Client: The target is a TOBE domain-containing protein from Gammaproteobacteria: MPQISARNQFLGRVTGLNLGPINAEVSVDIGGGDRMTALITRGSVENLGLQEGSEVQALVKASSVIIVAGEPKLKLSARNQLRGTVADCRKGAVNGEITLQLAGGKTVTATITNASIDALALKEGDPAVAVIKSSSVILGVAL

The starting nanobody is: EVQLVESGGGLVQAGGSLRLSCVASGITLAGKILAWYRQPPGNERDWVATIIRDKTFYADSVKGRFTVSRDNAKNTLYLQMNSLEPEDTATYYCWDEDDQIWGQGTLVTVSS

Folding the sequences together gives this model.
């Protein structure tokens, strides 16, 4: 039974740690050639016992995912730019959901306004990019 | 309790076919993002196929040979595997992405 409400949960393996004085950038291989970067505190690295090869779950709220139709026309500071194909696009009462199928098998779900869905004019089969700030990625390890 | 149970695995010669089934209990599969993964002996679990509503997606290694489908009335996810190769030998798992639930797996062995 799911315990966590984050719509995007990626099982992965740590491939690198770039330790700064206060924070760390953690690189995670989520399979199929897809990678994510998380920016967390050094304390979190120590508390979770993270090292290269550690198995982790990367968690991203659907509301923290920005969708770009096609390819970005801006250079973005967000470290995670996951390219995919629109697999599902549904409006809800106020907000809708877009799901992208990534080449590596994972899916990414974004919650955006119905107005944004209309403005992006995205349909199933269209290319899109999921943009996620590294600081919006939470890492967990099994207890 | 919620459960996904795979079946249909077995020993088959190269070039043969198998159909795997994944039956859900305690949850409804309709409307869910569902996938098949496989774990070859001594290796990591690899993605095989995904079904989202009526759209299907496949790993390059199986495209054209495998077909994923679901039967909502039977609450069952299927994987039709044709033209099997020894490299397809693995334990196959169904995955419910929305509920974050794995099945227990079914072994497929493809002999030369």
């Amino acid at each position: 039974m799911p315990q966590i409400s984050a719509r995007n949960q990626f099982l992965g393996r740590v491939t690198g740690l770039n330790l700064g004085p206060i924070n760390a950038e953690v690189s995670v291989d989520i399979g199929g050639g897809d990678r994510m970067t998380a920016l967390i505190t050094r304390g979190s690295v120590e508390n979770l016992g993270l090292q290269e090869g550690s198995e982790v779950q990367a968690l991203v709220k659907a509301s923290s995912v920005i969708i770009v139709a096609g390819e970005p026309k801006l250079k973005l500071s967000a470290r995670n730019q996951l390219r995919g194909t629109v697999a599902d696009c549904r409006k809800g009462a106020v907000n809708g959901e877009i799901t992208l199928q990534l080449a590596g098998g994972k899916t990414v779900t974004a919650t955006i306004t119905n107005a944004s869905i209309d403005a992006l004019a995205l349909k199933e089969g269209d290319p899109a990019v999921a943009v996620i700030k590294s600081s919006s990625v939470i890492l967990g390890v099994a207890l | 309790e919620v459960q996904l149970v795979e079946s249909g695995g077995g020993l088959v010669q190269a070039g043969g076919s198998l159909r795997l089934s994944c039956v859900a209990s305690g949850i409804t599969l309709a409307g869910k993002i569902l996938a098949w993964y496989r774990q070859p002996p001594g290796n990591e679990r690899d993605w095989v196929a995904t079904i989202i509503r009526d759209k299907t997606f496949y790993a390059d290694s199986v495209k054209g040979r495998f077909t994923v489908s679901r039967d909502n009335a039977k609450n069952t996810l299927y994987l039709q595997m044709n033209s099997l190769e020894p490299e397809d030998t693995a334990t196959y798992y169904c995955w419910d992405e929305d509920d974050q639930i794995w099945g227990q797996g079914t072994l497929v062995t493809v002999s030369s």

Consultant: Nothing here is measured; every structure and every effect on binding is a model's prediction.

Client: Does I to Q at position 33 of the binder strengthen binding?

Consultant: No, predicted binding weakens. This CDR1 isoleucine grazes target T99 and T107, while the glutamine variant has no reliable pose. The spot may prefer a nonpolar side chain.

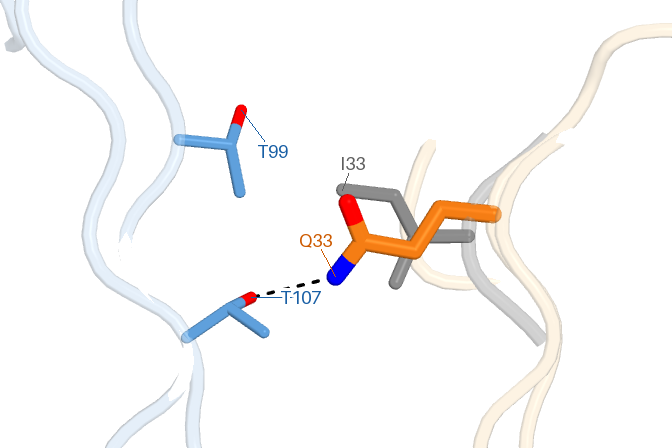
I to Q at position 33, with the old side chain gray, the new one orange, and target T99 and T107 blue. Dashes in these pictures mark polar contacts in a single prediction; only those that persist from model to model count as bonds in the text.

Client: Suppose we introduce Q to Y at position 100. What happens?

Consultant: Binding is expected to weaken. The CDR3 glutamine rests against target Q9 and hydrogen-bonds to target Q57. A bulky ring may not preserve that arrangement, though its placement is uncertain.

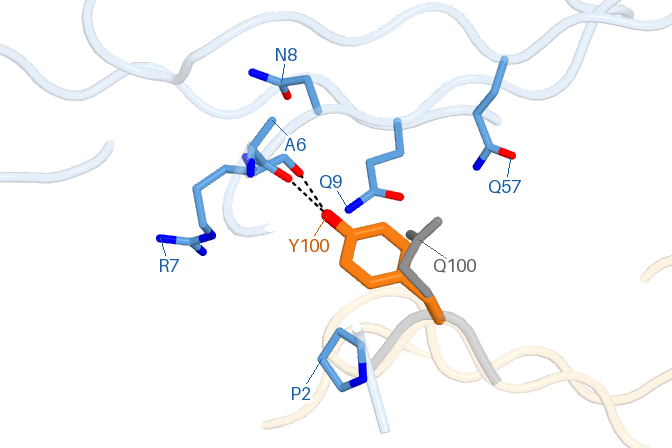
Q to Y at position 100, near target Q9 and Q57.

Client: True or false: E to H at position 97 favors binding.

Consultant: False; predicted binding falls. The CDR3 glutamate hydrogen-bonds to target T107. Histidine may fit poorly there, but the model cannot place this variant dependably.

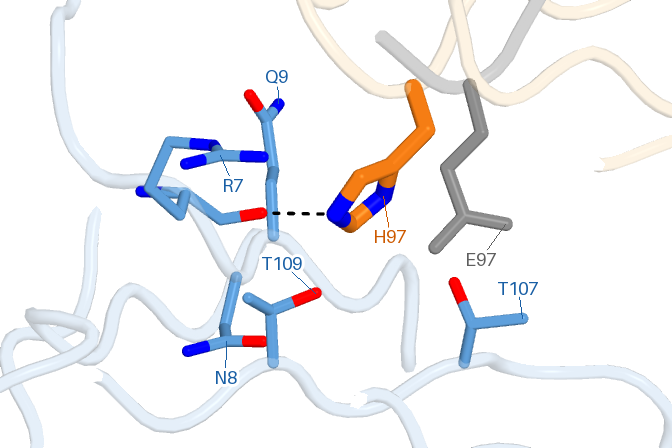
E to H at position 97, near target T107 and T109.

Client: Is R to N at position 53, with D to A at position 99, a gain or a loss?

Consultant: A predicted wash, so neither is kept. In CDR2, asparagine replaces a salt bridge to target D88 and a like-charge encounter with target R90 with hydrogen bonds to both, perhaps an even trade. Position 99 in CDR3 loses its faint touch on target M1 and P2, and binder I52 leaves target A87.

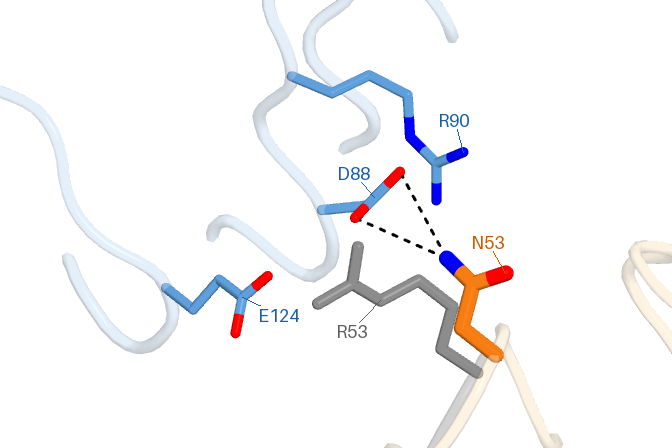
R to N at position 53, near target D88 and R90.

Client: Does T to S at position 50, with I to L at position 52, improve binding?

Consultant: No, modelled binding weakens. In CDR2, T50 skims target Q101 and G105, and I52 sits against target A87. The variant has no trustworthy pose, and neither mutation can be blamed alone.

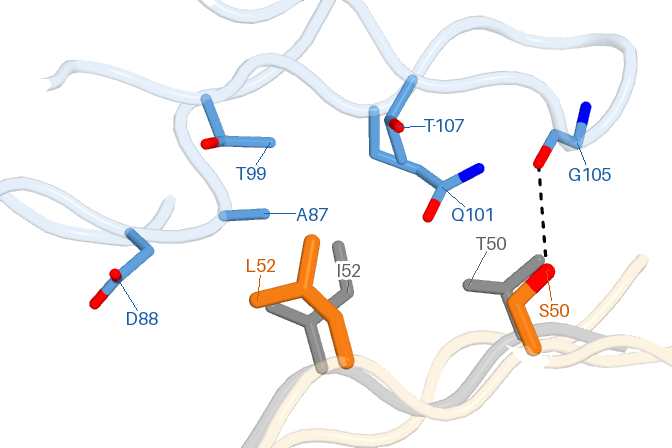
T to S at position 50 and I to L at position 52, near target A87, Q101 and G105.

Client: Suppose we make I to V at position 52. What follows?

Consultant: Predicted binding improves, making this the best design so far. Valine keeps the contact with target A87, and binder F57 gains one with target T85. A smaller branched side chain may let CDR2 settle more snugly.

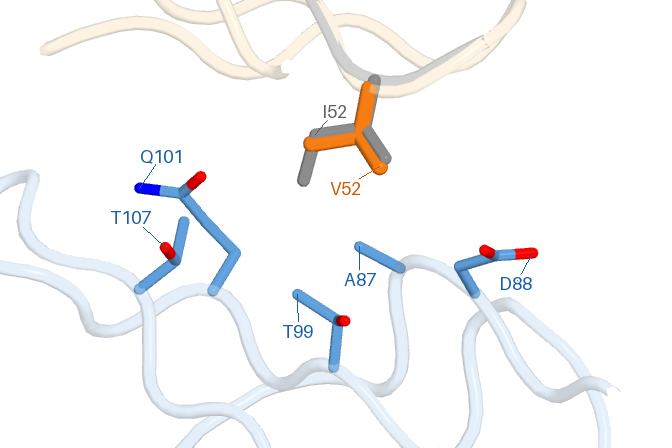
I to V at position 52, near target A87 and D88.

Client: True or false: adding K to F at position 55 favors binding.

Consultant: False; it is predicted to disfavor binding. Both side chains lie against target E124 from CDR2, but only lysine forms a salt bridge. The ring apparently gains nothing here to repay that loss.

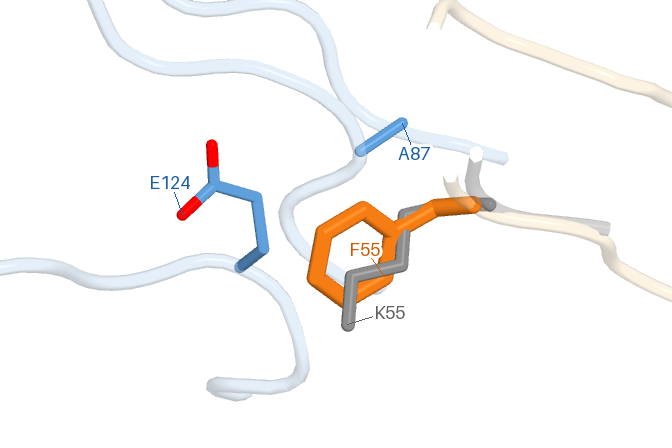
K to F at position 55, near target A87 and E124.

Client: Would you call R to Y at position 53 a gain or a loss?

Consultant: A large predicted loss. Arginine lies against target D88 and R90, forming a salt bridge with the former. The tyrosine variant cannot be placed reliably; its ring may suit this charged pair less than arginine or asparagine does.

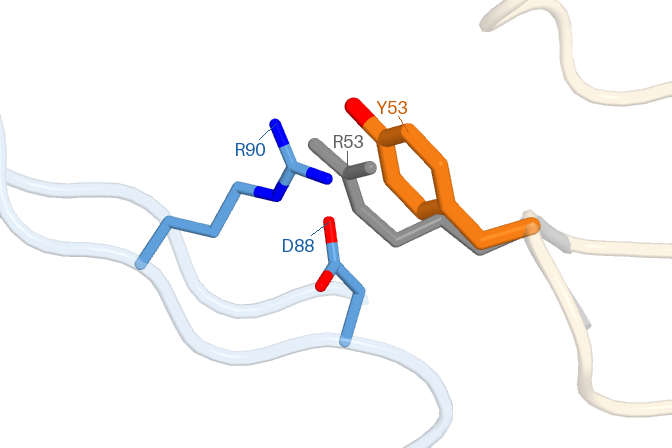
R to Y at position 53, overlaid on the earlier design's pose, near target D88 and R90.

Client: Does V to K at position 52, with D to W at position 98, bring stronger binding?

Consultant: No, computed binding weakens sharply, leaving no dependable pose. Binder V52 contacts target A87, while D98 in CDR3 only brushes target P2 and R7. Either a buried charge or added bulk could be responsible.

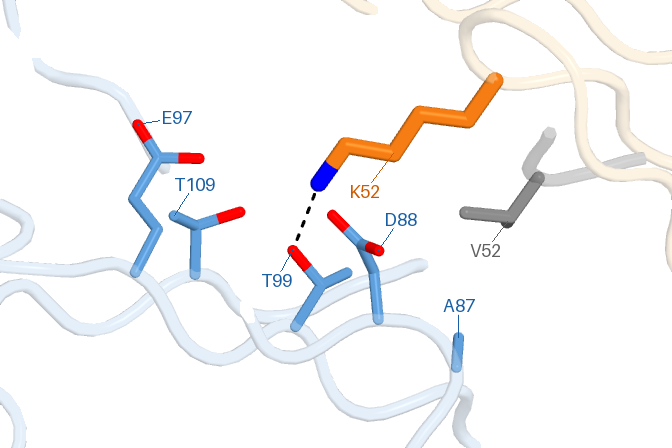
V to K at position 52, near target A87 and D88.

Client: Suppose I to Y at position 33 goes in. What happens?

Consultant: Binding is expected to weaken greatly. Isoleucine lightly touches target T99 and T107; tyrosine leaves the pose unresolved, perhaps because its ring is too large.

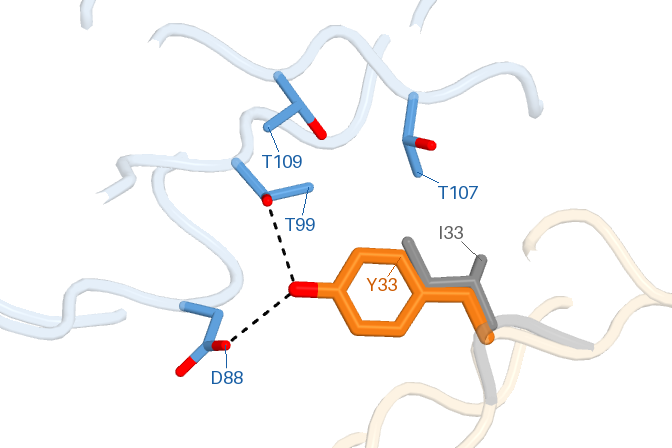
I to Y at position 33, near target T99 and T107.

Client: True or false: E to N at position 97 favors binding.

Consultant: True, by prediction, and it joins V52 in the best design so far. Glutamate's hydrogen bond and packing with target T107 dwindle to a light touch, so the contacts don't explain the gain.

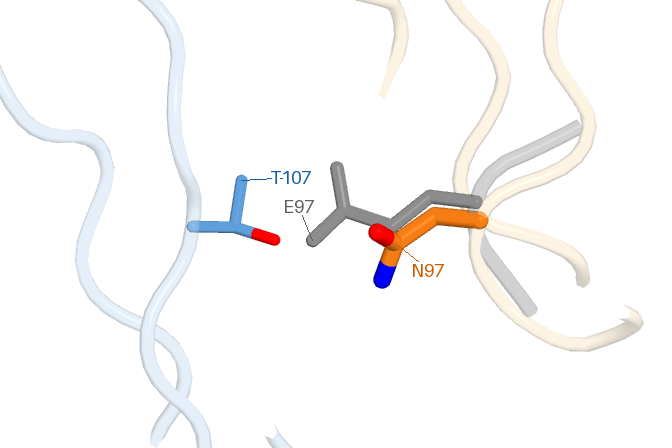
E to N at position 97, near target T107.

Client: Is K to F at position 55, with F to A at position 57, a gain or a loss?

Consultant: A predicted gain, and both enter the best design so far. Where lysine meets only target E124, the new ring also covers T85, A87 and Q101. Binder position 57 gives up target T85 and A87 but keeps Q101, and binder V52 gains target D88. Since F55 fares worse while F57 is present, alanine plausibly makes room for it.

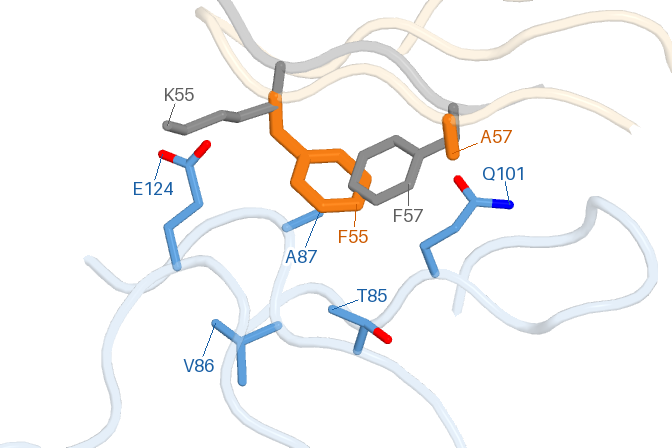
K to F at position 55 and F to A at position 57, near target T85, A87, Q101 and E124.

Client: Does T to H at position 50, with V to I at position 52, strengthen binding?

Consultant: No, predicted binding drops steeply. The threonine rests on target Q101 and the valine on target A87 and D88. Enlarging both may crowd CDR2, though there is no reliable pose to show it.

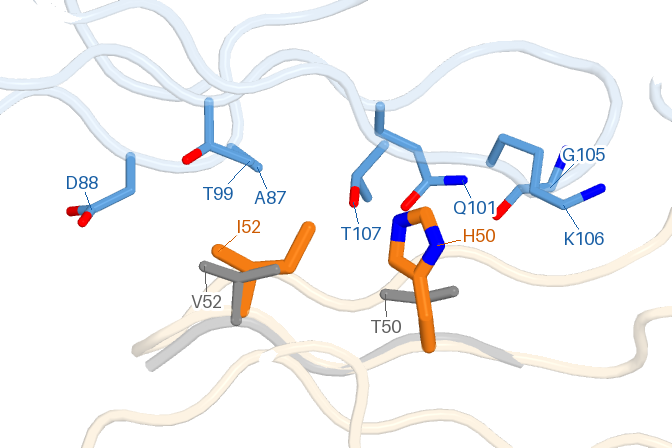
T to H at position 50 and V to I at position 52, overlaid on the earlier design's pose, near target A87, D88 and Q101.

Client: Suppose we introduce N to I at position 97. How does binding respond?

Consultant: It is predicted to weaken greatly. Both residues just graze target T107, but binder I33 shifts from target T107 to T99, and binder V52 loses target A87. Binder F55 gains a backbone hydrogen bond to target E124, apparently too little to compensate.

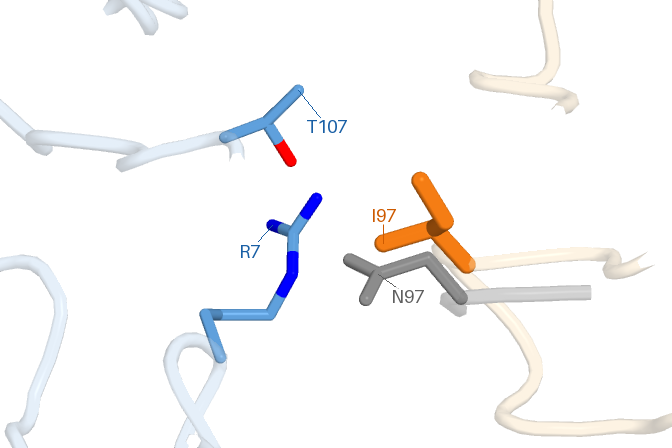
N to I at position 97, near target R7 and T107.

Client: True or false: F to M at position 55, with Q to E at position 100, favors binding.

Consultant: False; modelled binding is far weaker and the pose uncertain. The pair removes the ring spanning target T85, A87, Q101 and E124, and puts a charge where glutamine meets target Q9. Their effects cannot be separated.

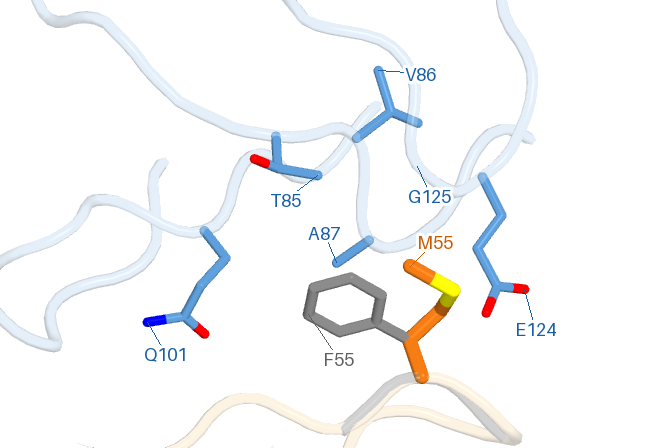
F to M at position 55, overlaid on the earlier design's pose, near target T85, A87, Q101 and E124.

Client: In your view, is I to L at position 33 a gain or a loss?

Consultant: A large predicted loss. Leucine keeps the contact with target T107, and binder F55 gains target V86, but binder Q100 loses target Q9. Different branching may shift how the binder sits, though these contacts hardly explain so large a drop.

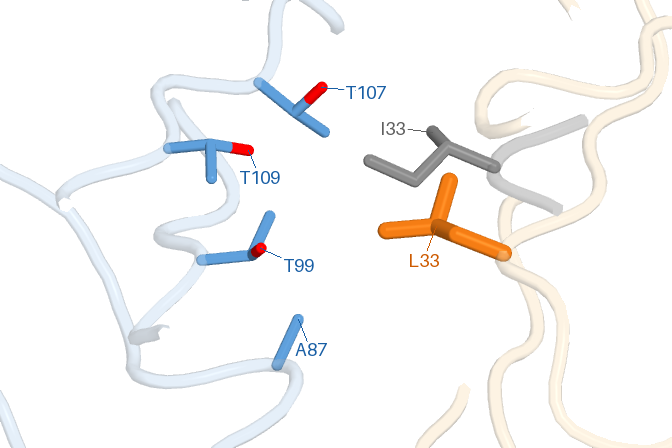
I to L at position 33, near target T99 and T107.

Client: Does F to K at position 55, with N to E at position 97, give stronger binding?

Consultant: No, predicted binding is much weaker, with no credible pose. The pair replaces the broadly packed ring and the asparagine beside target T107. With alanine at binder position 57, no ring remains to cover target T85 and A87, which may contribute.

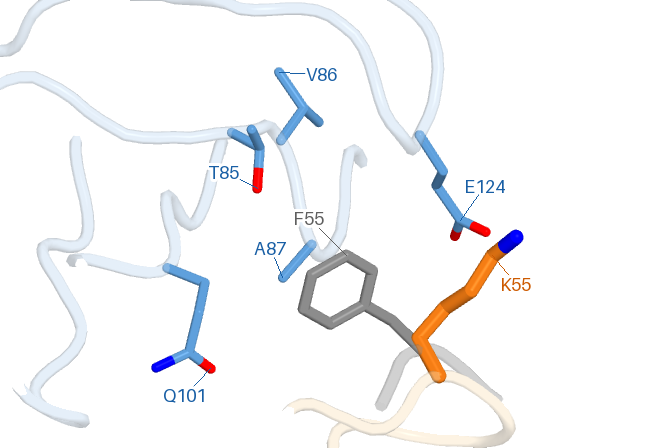
F to K at position 55, near target T85, A87 and E124.

Client: Suppose we make I to D at position 33. What happens?

Consultant: Expected binding falls sharply. Packing against target T107 fades to slight contact with it and T99, and binder V52 loses target D88. Binder T50 and N97 gain hydrogen bonds to the target's G105 backbone and T107 respectively, but partly burying a charge probably costs more.

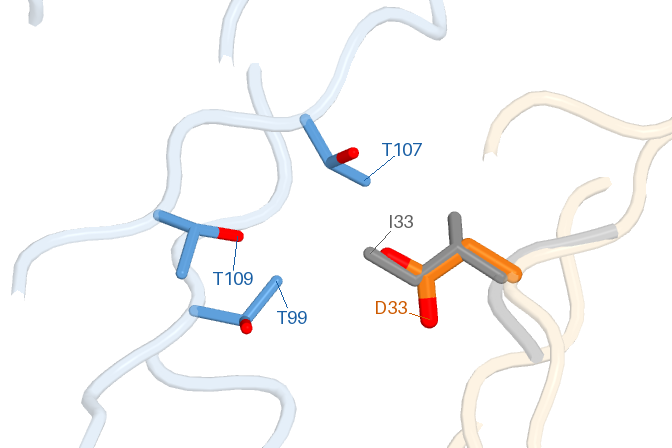
I to D at position 33, near target T99 and T107.

Client: Which design is best overall?

Consultant: The one combining I to V at position 52, K to F at position 55, F to A at position 57 and E to N at position 97. Its modelled interface is confident, and its predicted binding is far better than the starting design's.

Its sequence is: EVQLVESGGGLVQAGGSLRLSCVASGITLAGKILAWYRQPPGNERDWVATIVRDFTAYADSVKGRFTVSRDNAKNTLYLQMNSLEPEDTATYYCWDNDDQIWGQGTLVTVSS

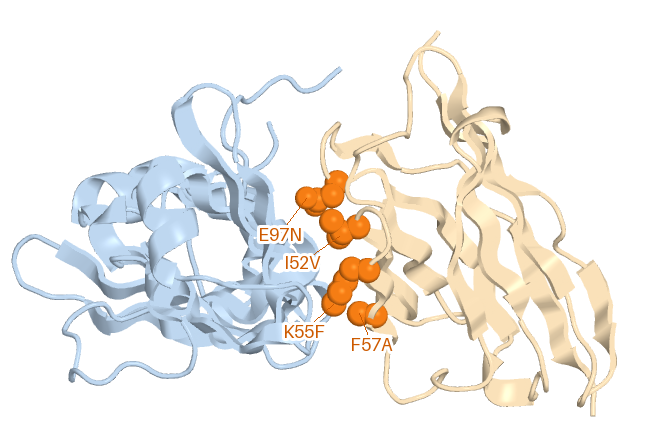
The final complex, with the target pale blue, the binder pale orange, and side chains that differ from the start as orange spheres.

Client: What does this target want from a binder?

Consultant: The predictions favor a close CDR2 fit against the target's strands: valine at 52 on target A87 and D88, and phenylalanine at 55, paired with alanine at 57, across target T85, A87, Q101 and E124. Arginine at 53 pairs with target D88, though asparagine may also serve. Beside target T107, they favor isoleucine at 33 and the small, neutral, polar asparagine at 97. Glutamine at 100 meets target Q9, binder T50 and framework W47 rest on target Q101, and framework E44 forms a salt bridge with target R13.

They disfavor replacing binder I33, even with leucine, as well as tyrosine at 53 or 100, histidine or isoleucine at 97, and phenylalanine at both 55 and 57. Extra bulk at 50 or charge at 52 also looks risky, though that evidence comes only from paired mutations.